The target, adenylyl-sulfate kinase from Bacteroidales, has the sequence: MHFHNEICPITVWLTGLPSSGKTTLGTGLKQLFFTTNINVILLDGDEVRKSICSDLGFSEKDRSENIRRVAAIAKLMNDQGFVVICCFVSPLISIREMAKQIIGEDRFCEVFVDAKVETCNKRDVKGLYKKANSGIIKDLTGVSAPYENPVSPTIHINTDALNIDQSLQLLYKGVLNFVSKLNH

The starting design, a 91-residue minibinder, is: SPKKAVVEVPADVSLEEAIELLKELLRAIGVPEEEIEKIMKKHKKDIKELLKDKESDVILHIGPYGVVALLEKKDGKLKIMAFRFKKRKKQ

Predicted structure:
């Protein structure tokens, strides 16, 4: 079997509040690429903070450094032929712009996983909102730390309005359409 | 060989025409000729269903070759896109 060329891989960057559905969607997208035998890797905020970012806290400076390291890894993996899926709150426009510049505008597919803080609070997948509301943790994005909505995301997914299957289908089609536009 | 191929035609194509267009795209991105008929047989029903509605889309997973196709019917046009990604090596 002969394939002469391989597409330049992209980074799918999922941003949104904690419990907005980023990791569920990212994992589903990874599985869709994996089923077609495509090189794909997922970088998740929680896992990265247990390993290559274990020295970092949640200050603005540390959040920026976290994202810088992840973007650098994503670029290196893209250069090795991997589709990279990044599931990170990445709360500020400025740090997402930094990631985009590191990875490359032509490879950076920004996905806004849009859910109201009320919905994320009800879901509370990891108990983070409960801990923030009781004062056990501080600096939870969307409660006591700011989240800046993307102005012009490549893909906008409203997980308040769509179920997980609908959201995943919208994500997958959006990513393929992004890739279609990379040739002039 | 290109890593992706795209064609856009008026949406009033027949099933046979849509199939031939997709075959041409798959050849262009390097899918072996001996695999194309099996691929078309597997996906013919999905392409037929796509063509029934005025607006529709379908994503086709093309064997274990790292290939995905997206067919979109919108605004009186049929857009057929085929993408070849880097294939995962078995361990």
């Amino acid at each position: 079997m002969h394939f002469h060329n391989e597409i330049c891989p992209i980074t799918v960057w999922l941003t949104g509040l904690p419990s907005s559905g980023k990791t569920t969607l990212g994992t589903g997208l990874k599985q869709l690429f994996f089923t077609t035998n495509i090189n794909v890797i997922l970088l998740d905020g929680d896992e990265v903070r247990k390993s290559i970012c274990s020295d970092l806290g949640f200050s603005e400076k540390d959040r920026s450094e976290n994202i810088r390291r992840v973007a650098a890894i994503a670029k290196l993996m893209n250069d090795q032929g991997f589709v990279v899926i990044c599931c990170f709150v990445s709360p500020l426009i400025s740090i997402r712009e930094m990631a985009k510049q590191i990875i490359g505008e032509d490879r950076f597919c920004e996905v806004f996983v849009d859910a109201k803080v009320e919905t994320c609070n009800k879901r509370d997948v990891k108990g983070l909102y409960k801990k923030a509301n009781s004062g056990i943790i501080k600096d939870l994005t969307g409660v006591s730390a700011p989240y800046e909505n993307p102005v012009s995301p490549t893909i906008h997914i409203n997980t308040d309005a769509l179920n997980i299957d609908q959201s995943l289908q919208l994500l997958y089609k959006g990513v393929l359409n992004f890739v279609s536009k990379l040739n002039h | 060989s290109p890593k992706k191929a795209v064609v856009e035609v008026p949406a009033d194509v027949s099933l046979e025409e849509a199939i031939e267009l997709l075959k041409e795209l798959l050849r262009a991105i390097g899918v072996p000729e001996e695999e194309i008929e099996k691929i078309m047989k597997k996906h013919k029903k999905d392409i037929k269903e796509l063509l029934k509605d005025k607006e529709s889309d379908v994503i086709l997973h093309i064997g274990p070759y790292g290939v995905v196709a997206l067919l979109e019917k919108k605004d009186g046009k049929l857009k057929i896109m085929a993408f070849r990604f880097k294939k995962r090596k078995k361990q």

The site centres on a largely hydrophobic patch formed by the target's helical residues F33, T36, Y172 and L176. It is bordered by the target's charged K173, its N37–N39 loop and its N-terminal segment. The binder lays a β-sheet across this surface. All structures here are computed, so every effect on binding is a prediction rather than a measurement. Each step mutates the parent, meaning the best binder so far.

The first step combines P64W and V68Q. The backbone of loop residue P64 hydrogen-bonds to target N37, while V68, on strand 3, rests against target T36 and L176. In this variant, the binder's predicted hold is far weaker, and the starting design stays. No reliable binding arrangement emerges. A polar amide may suit the hydrophobic patch poorly, or tryptophan may disrupt the loop.

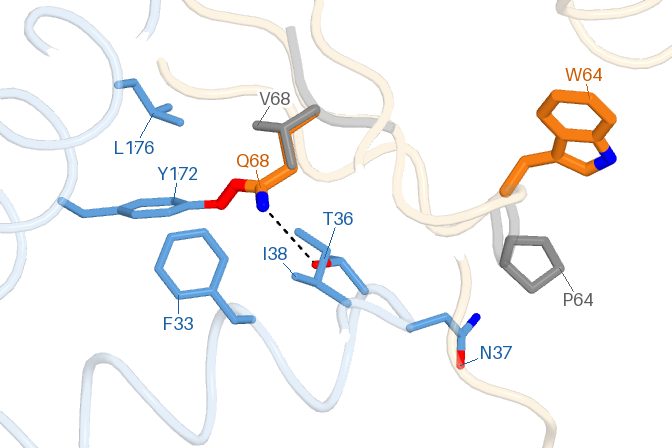
V68Q and P64W near target F33, T36, N37 and L176, with old side chains gray, new ones orange and target residues blue. Only one of the repeated predictions is pictured each time, with dashes for its possible hydrogen bonds; a bond that most other predictions lack is treated as absent in the text.

Next come K4L and H61E. K4, on strand 1, hydrogen-bonds to the backbone of target V179 and S180. H61, on strand 2, touches target L32 and T36 and hydrogen-bonds to Y172. Here the prediction is that binding is up, and the variant becomes the parent. L4 pairs backbones with target H4 and lies against I7 and S180, while E61 keeps the bond to target Y172. Closer engagement of the target's N-terminal segment may explain the gain, though neither mutation is tested alone.

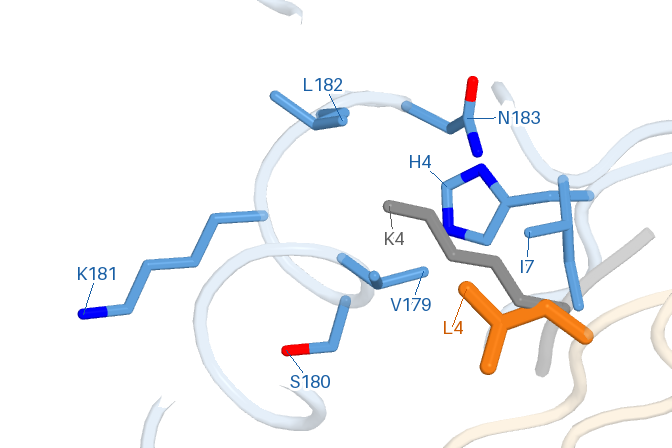
K4L among target H4, I7, V179 and S180.

V6I and V68I each add a carbon. V6, on strand 1, pairs backbones with target H2, and V68 touches target L176. Under these mutations, modelled binding is better, and both are carried forward. I6 keeps the pairing, while I68 also reaches target F33 and Y172. Fuller packing against these aromatic rings is the likely reason, although I6 may contribute.

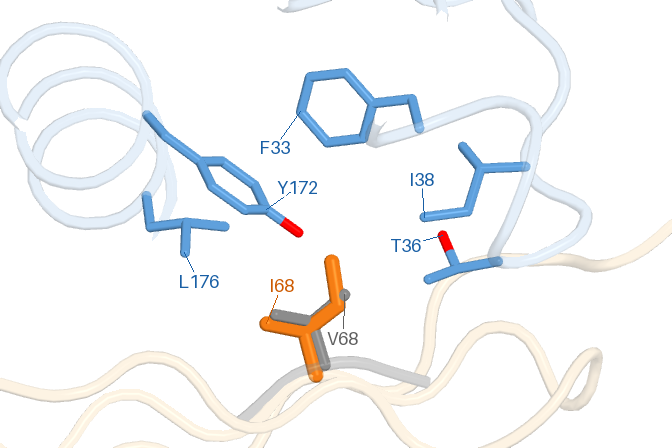
V68I facing target F33, Y172 and L176.

A28E alters a helix residue that touches target F3, and E72Q a strand 3 residue that forms a salt bridge with target K173. The variant's computed hold is far weaker, so the parent stands. The binder has no dependable placement. Crowding a charge against a phenyl ring and removing an ion pair could each be costly.

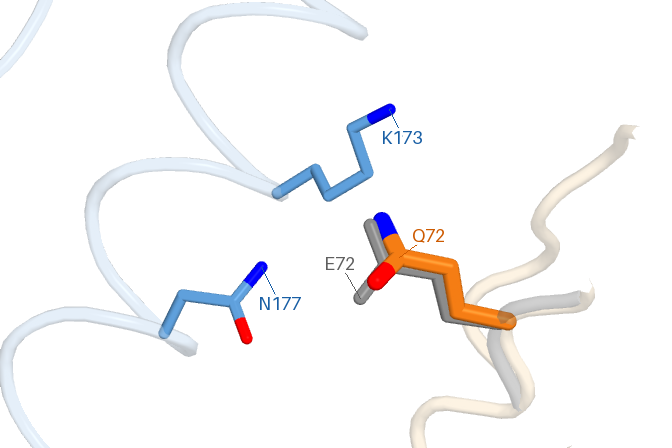
E72Q beside target K173 and N177, with the variant laid onto the parent's pose.

L21V, in the helix, and G63S, in a loop, change peripheral positions: L21 grazes target M1, and G63 grazes target T35 and T36. The call is that predicted binding is about flat, and the parent is retained. S63 hydrogen-bonds to the backbone of target T35 and touches T36, but V21 and binder E24 lose touch with target M1. Gains and losses may cancel.

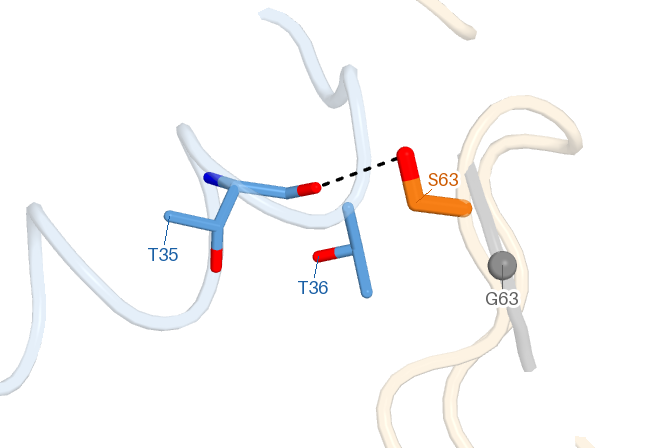
G63S beside target T35 and T36.

The next step pairs D57S with F85H. D57, on strand 2, forms a salt bridge with target K173, and loop residue F85 nestles among target I7, F33, I38 and L176. Under this pair, binding is expected to be far worse, and neither is kept. No convincing complex forms in the model. Serine cannot supply the charge, and histidine is probably too polar for that hollow.

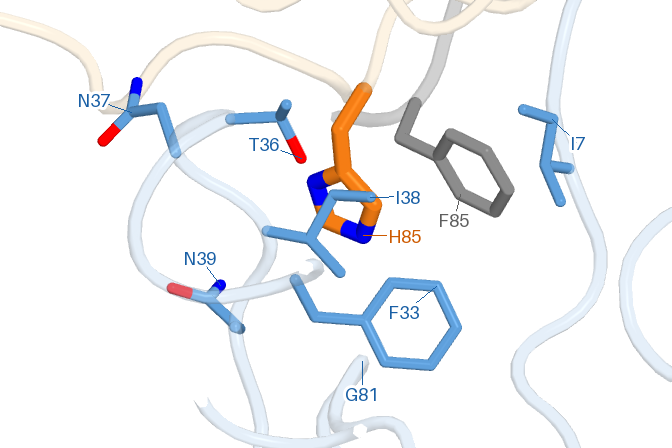
F85H among target I7, F33 and I38.

D57Y replaces the same salt-bridging aspartate, while R88Q changes a loop residue that only brushes target N37. In this variant, the modelled hold is far weaker, and the parent remains. The new contacts cannot be assigned with confidence. Both replacements of D57 remove its charge, suggesting that the ion pair matters, but each comes with another mutation.

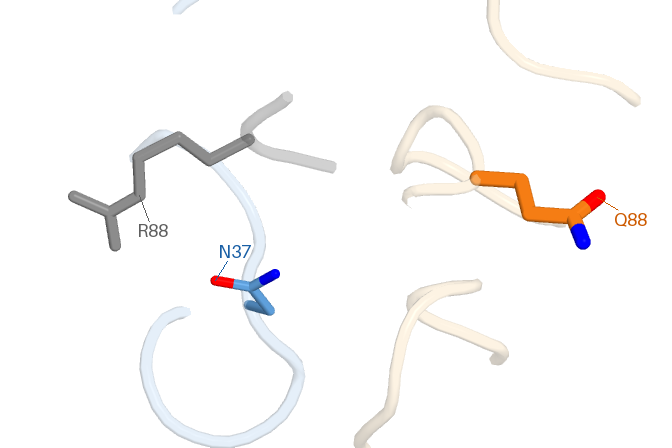
R88Q near target N37, with the variant laid onto the parent's pose.

K3E and I68T follow. K3, on strand 1, pairs backbones with target H4 and lies along N5, E6 and I7. I68 contacts target F33, Y172 and L176. The prediction is that binding is sharply down, and both are dropped. E3 adds hydrogen bonds to the target backbone, but T68 only skims the patch, and binder I59 loses target L176. Poorer hydrophobic packing is a plausible cause, perhaps with repulsion between E3 and target E6.

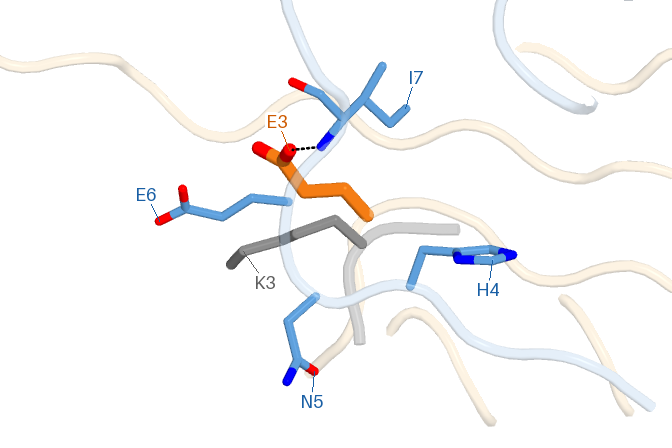
K3E alongside target H4, N5, E6 and I7.

K3L changes that same lysine beside target H4–I7, and R88I the arginine at the fringe of target N37. Under these mutations, computed binding is far worse, leaving the parent in place. L3 keeps the lysine's contacts, and I88 makes no lasting ones. So small a change in contacts does not explain the loss, though both mutations remove positive charge.

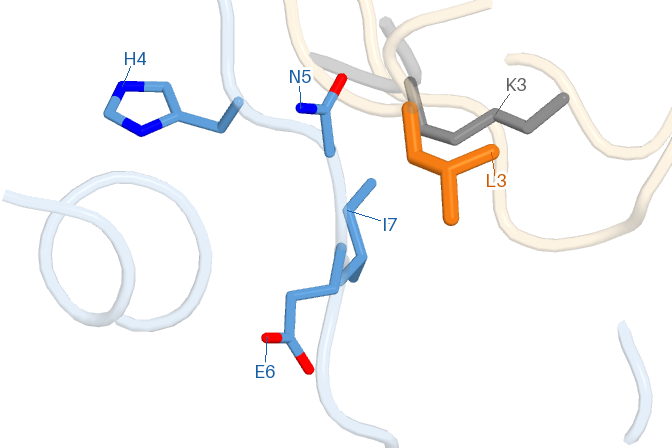
K3L alongside target H4, N5, E6 and I7.

K3L is then combined with I6Q, at positions that pair backbones with target H4 and H2, respectively. The binder's predicted hold is far weaker, and the variant is set aside. Q6 keeps its pairing and adds a hydrogen bond to target H4, but L3 now touches only target N5, and binder F85 loses target I7. The N-terminal segment seems less well seated.

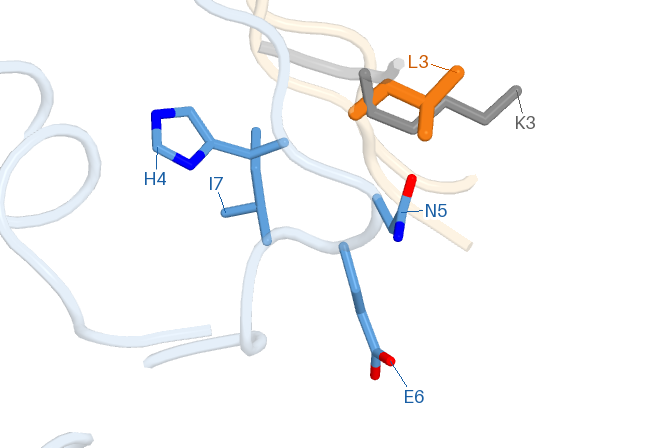
K3L with target residues H4 through I7.

L4K restores the original lysine where leucine contacts target H4, I7 and S180, and R84K changes a strand 4 residue that grazes target I7. Here the computed call is that binding is down, so the parent stays. K4 hydrogen-bonds to the backbone of target V179, S180 and L182 but leaves I7, and K84 has no stable partner. Binder E72 and F85 also lose target K173 and L176, respectively. Together with the K4L step, this suggests that nonpolar packing serves position 4 better.

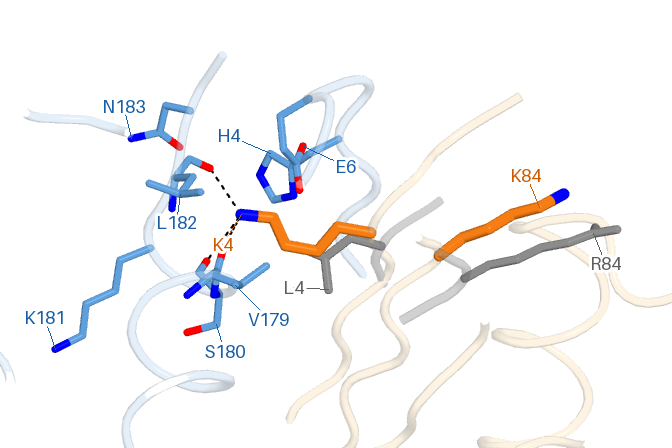
L4K and R84K near target H4, V179, S180 and L182.

E24F changes a helix residue lying against target M1, and K86L a loop residue in faint contact with target N37–N39. Under this pair, predicted binding is far worse, and neither is adopted. F24 still touches target M1, while L86 pairs backbones with target N39 and meets G81. These contacts do not account for the result.

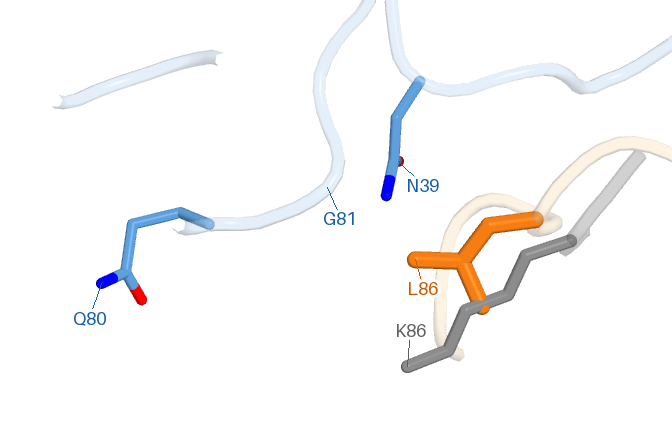
K86L near target N39, Q80 and G81.

I6N and I59D come next. I6 pairs with target H2, and I59, on strand 2, sits against target Y172, K173 and L176. The variant's expected hold is far weaker, and the parent is unchanged. Its position on the target is uncertain. Burying aspartate against the hydrophobic patch is probably costly, and both new residues favor strands less than isoleucine does.

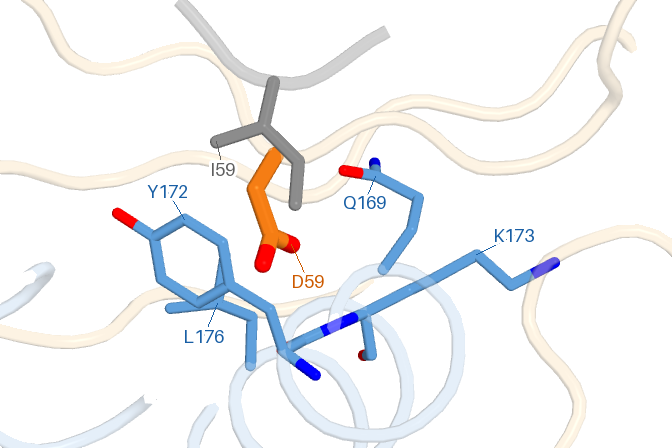
I59D near target Y172, K173 and L176, with the variant laid onto the parent's pose.

K3R changes the lysine beside target H4–I7, and F83I a strand 4 residue touching target I7, L176, V179 and S180. The model's call is that binding is down, so neither is retained. R3 no longer touches target E6, and I83 reaches only target L176 and V179. Isoleucine may be too small to bridge the target's helix and N-terminal segment, though arginine may share the blame.

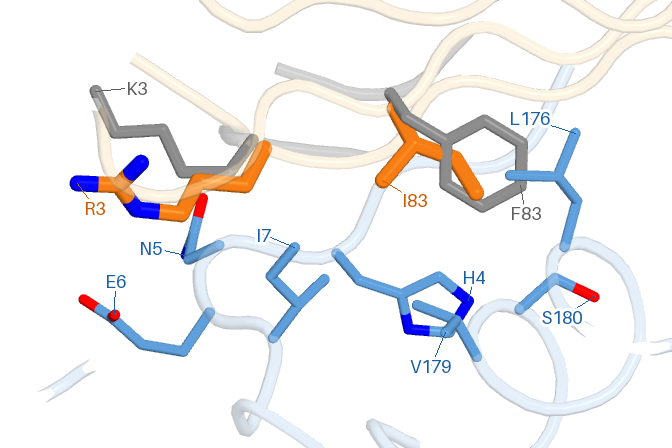
K3R and F83I with target H4 through I7, L176, V179 and S180.

I6L changes the residue paired with target H2, and L25P a helix residue touching target M1. Under these mutations, modelled binding is far worse, and the parent stands. No trustworthy bound structure results. Proline lacks the backbone NH that a helix needs and may damage the fold, although the effect of leucine cannot be separated.

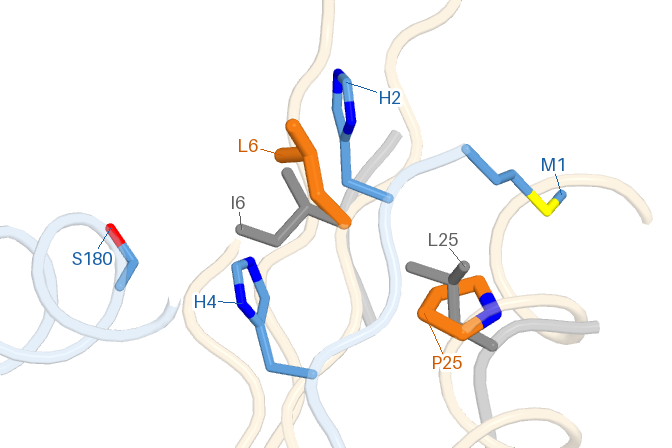
I6L and L25P near target M1, H2 and H4, with the variant laid onto the parent's pose.

G63P and G66A replace two loop glycines. G63 brushes target T35 and T36, and G66 shares a backbone hydrogen bond with target T36. In this variant, the predicted hold is stronger, and both mutations are kept. P63 rests on target T36 and hydrogen-bonds through its backbone to N37, while A66 gives up the glycine's bond and makes only glancing contact. A stiffer loop may lose less freedom on binding.

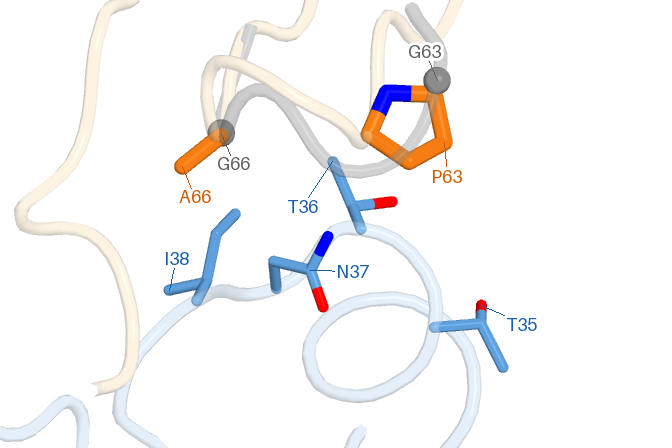
G63P and G66A beside target T35 through I38.

The best design carries K4L, V6I, H61E, G63P, G66A and V68I. It has a confidently modelled interface and is predicted to bind far better than the start. Its sequence is: SPKLAIVEVPADVSLEEAIELLKELLRAIGVPEEEIEKIMKKHKKDIKELLKDKESDVILEIPPYAVIALLEKKDGKLKIMAFRFKKRKKQ

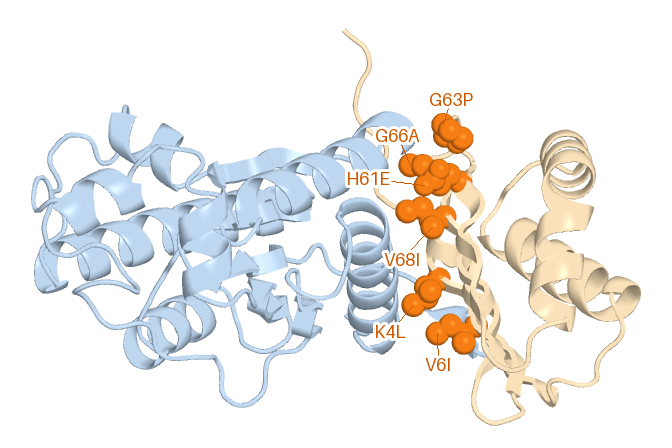
The final complex, with the target pale blue, the binder pale orange and side chains that differ from the start as orange spheres.

For this target, the predictions favor a well-filled hydrophobic face, although paired mutations leave each residue's share an inference. Binder I59, I68 and L70 surround target L176, while the rings of binder F83 and F85 link that patch to target I7. Strand 1 should pair with the backbone of target H2 and H4, preferably with lysine at position 3, leucine at 4 and isoleucine at 6.

At the rim, the favored binder sets an aspartate at 57 against target K173, a hydrogen-bonding glutamate at 61 against target Y172, and a less flexible loop with P63 and A66 beside target T36. It also retains K86 and R88 along the target's N37–N39 loop. The predictions argue against polar or smaller side chains in the hydrophobic centre, proline within the helix, and trading nonpolar packing for extra hydrogen bonds.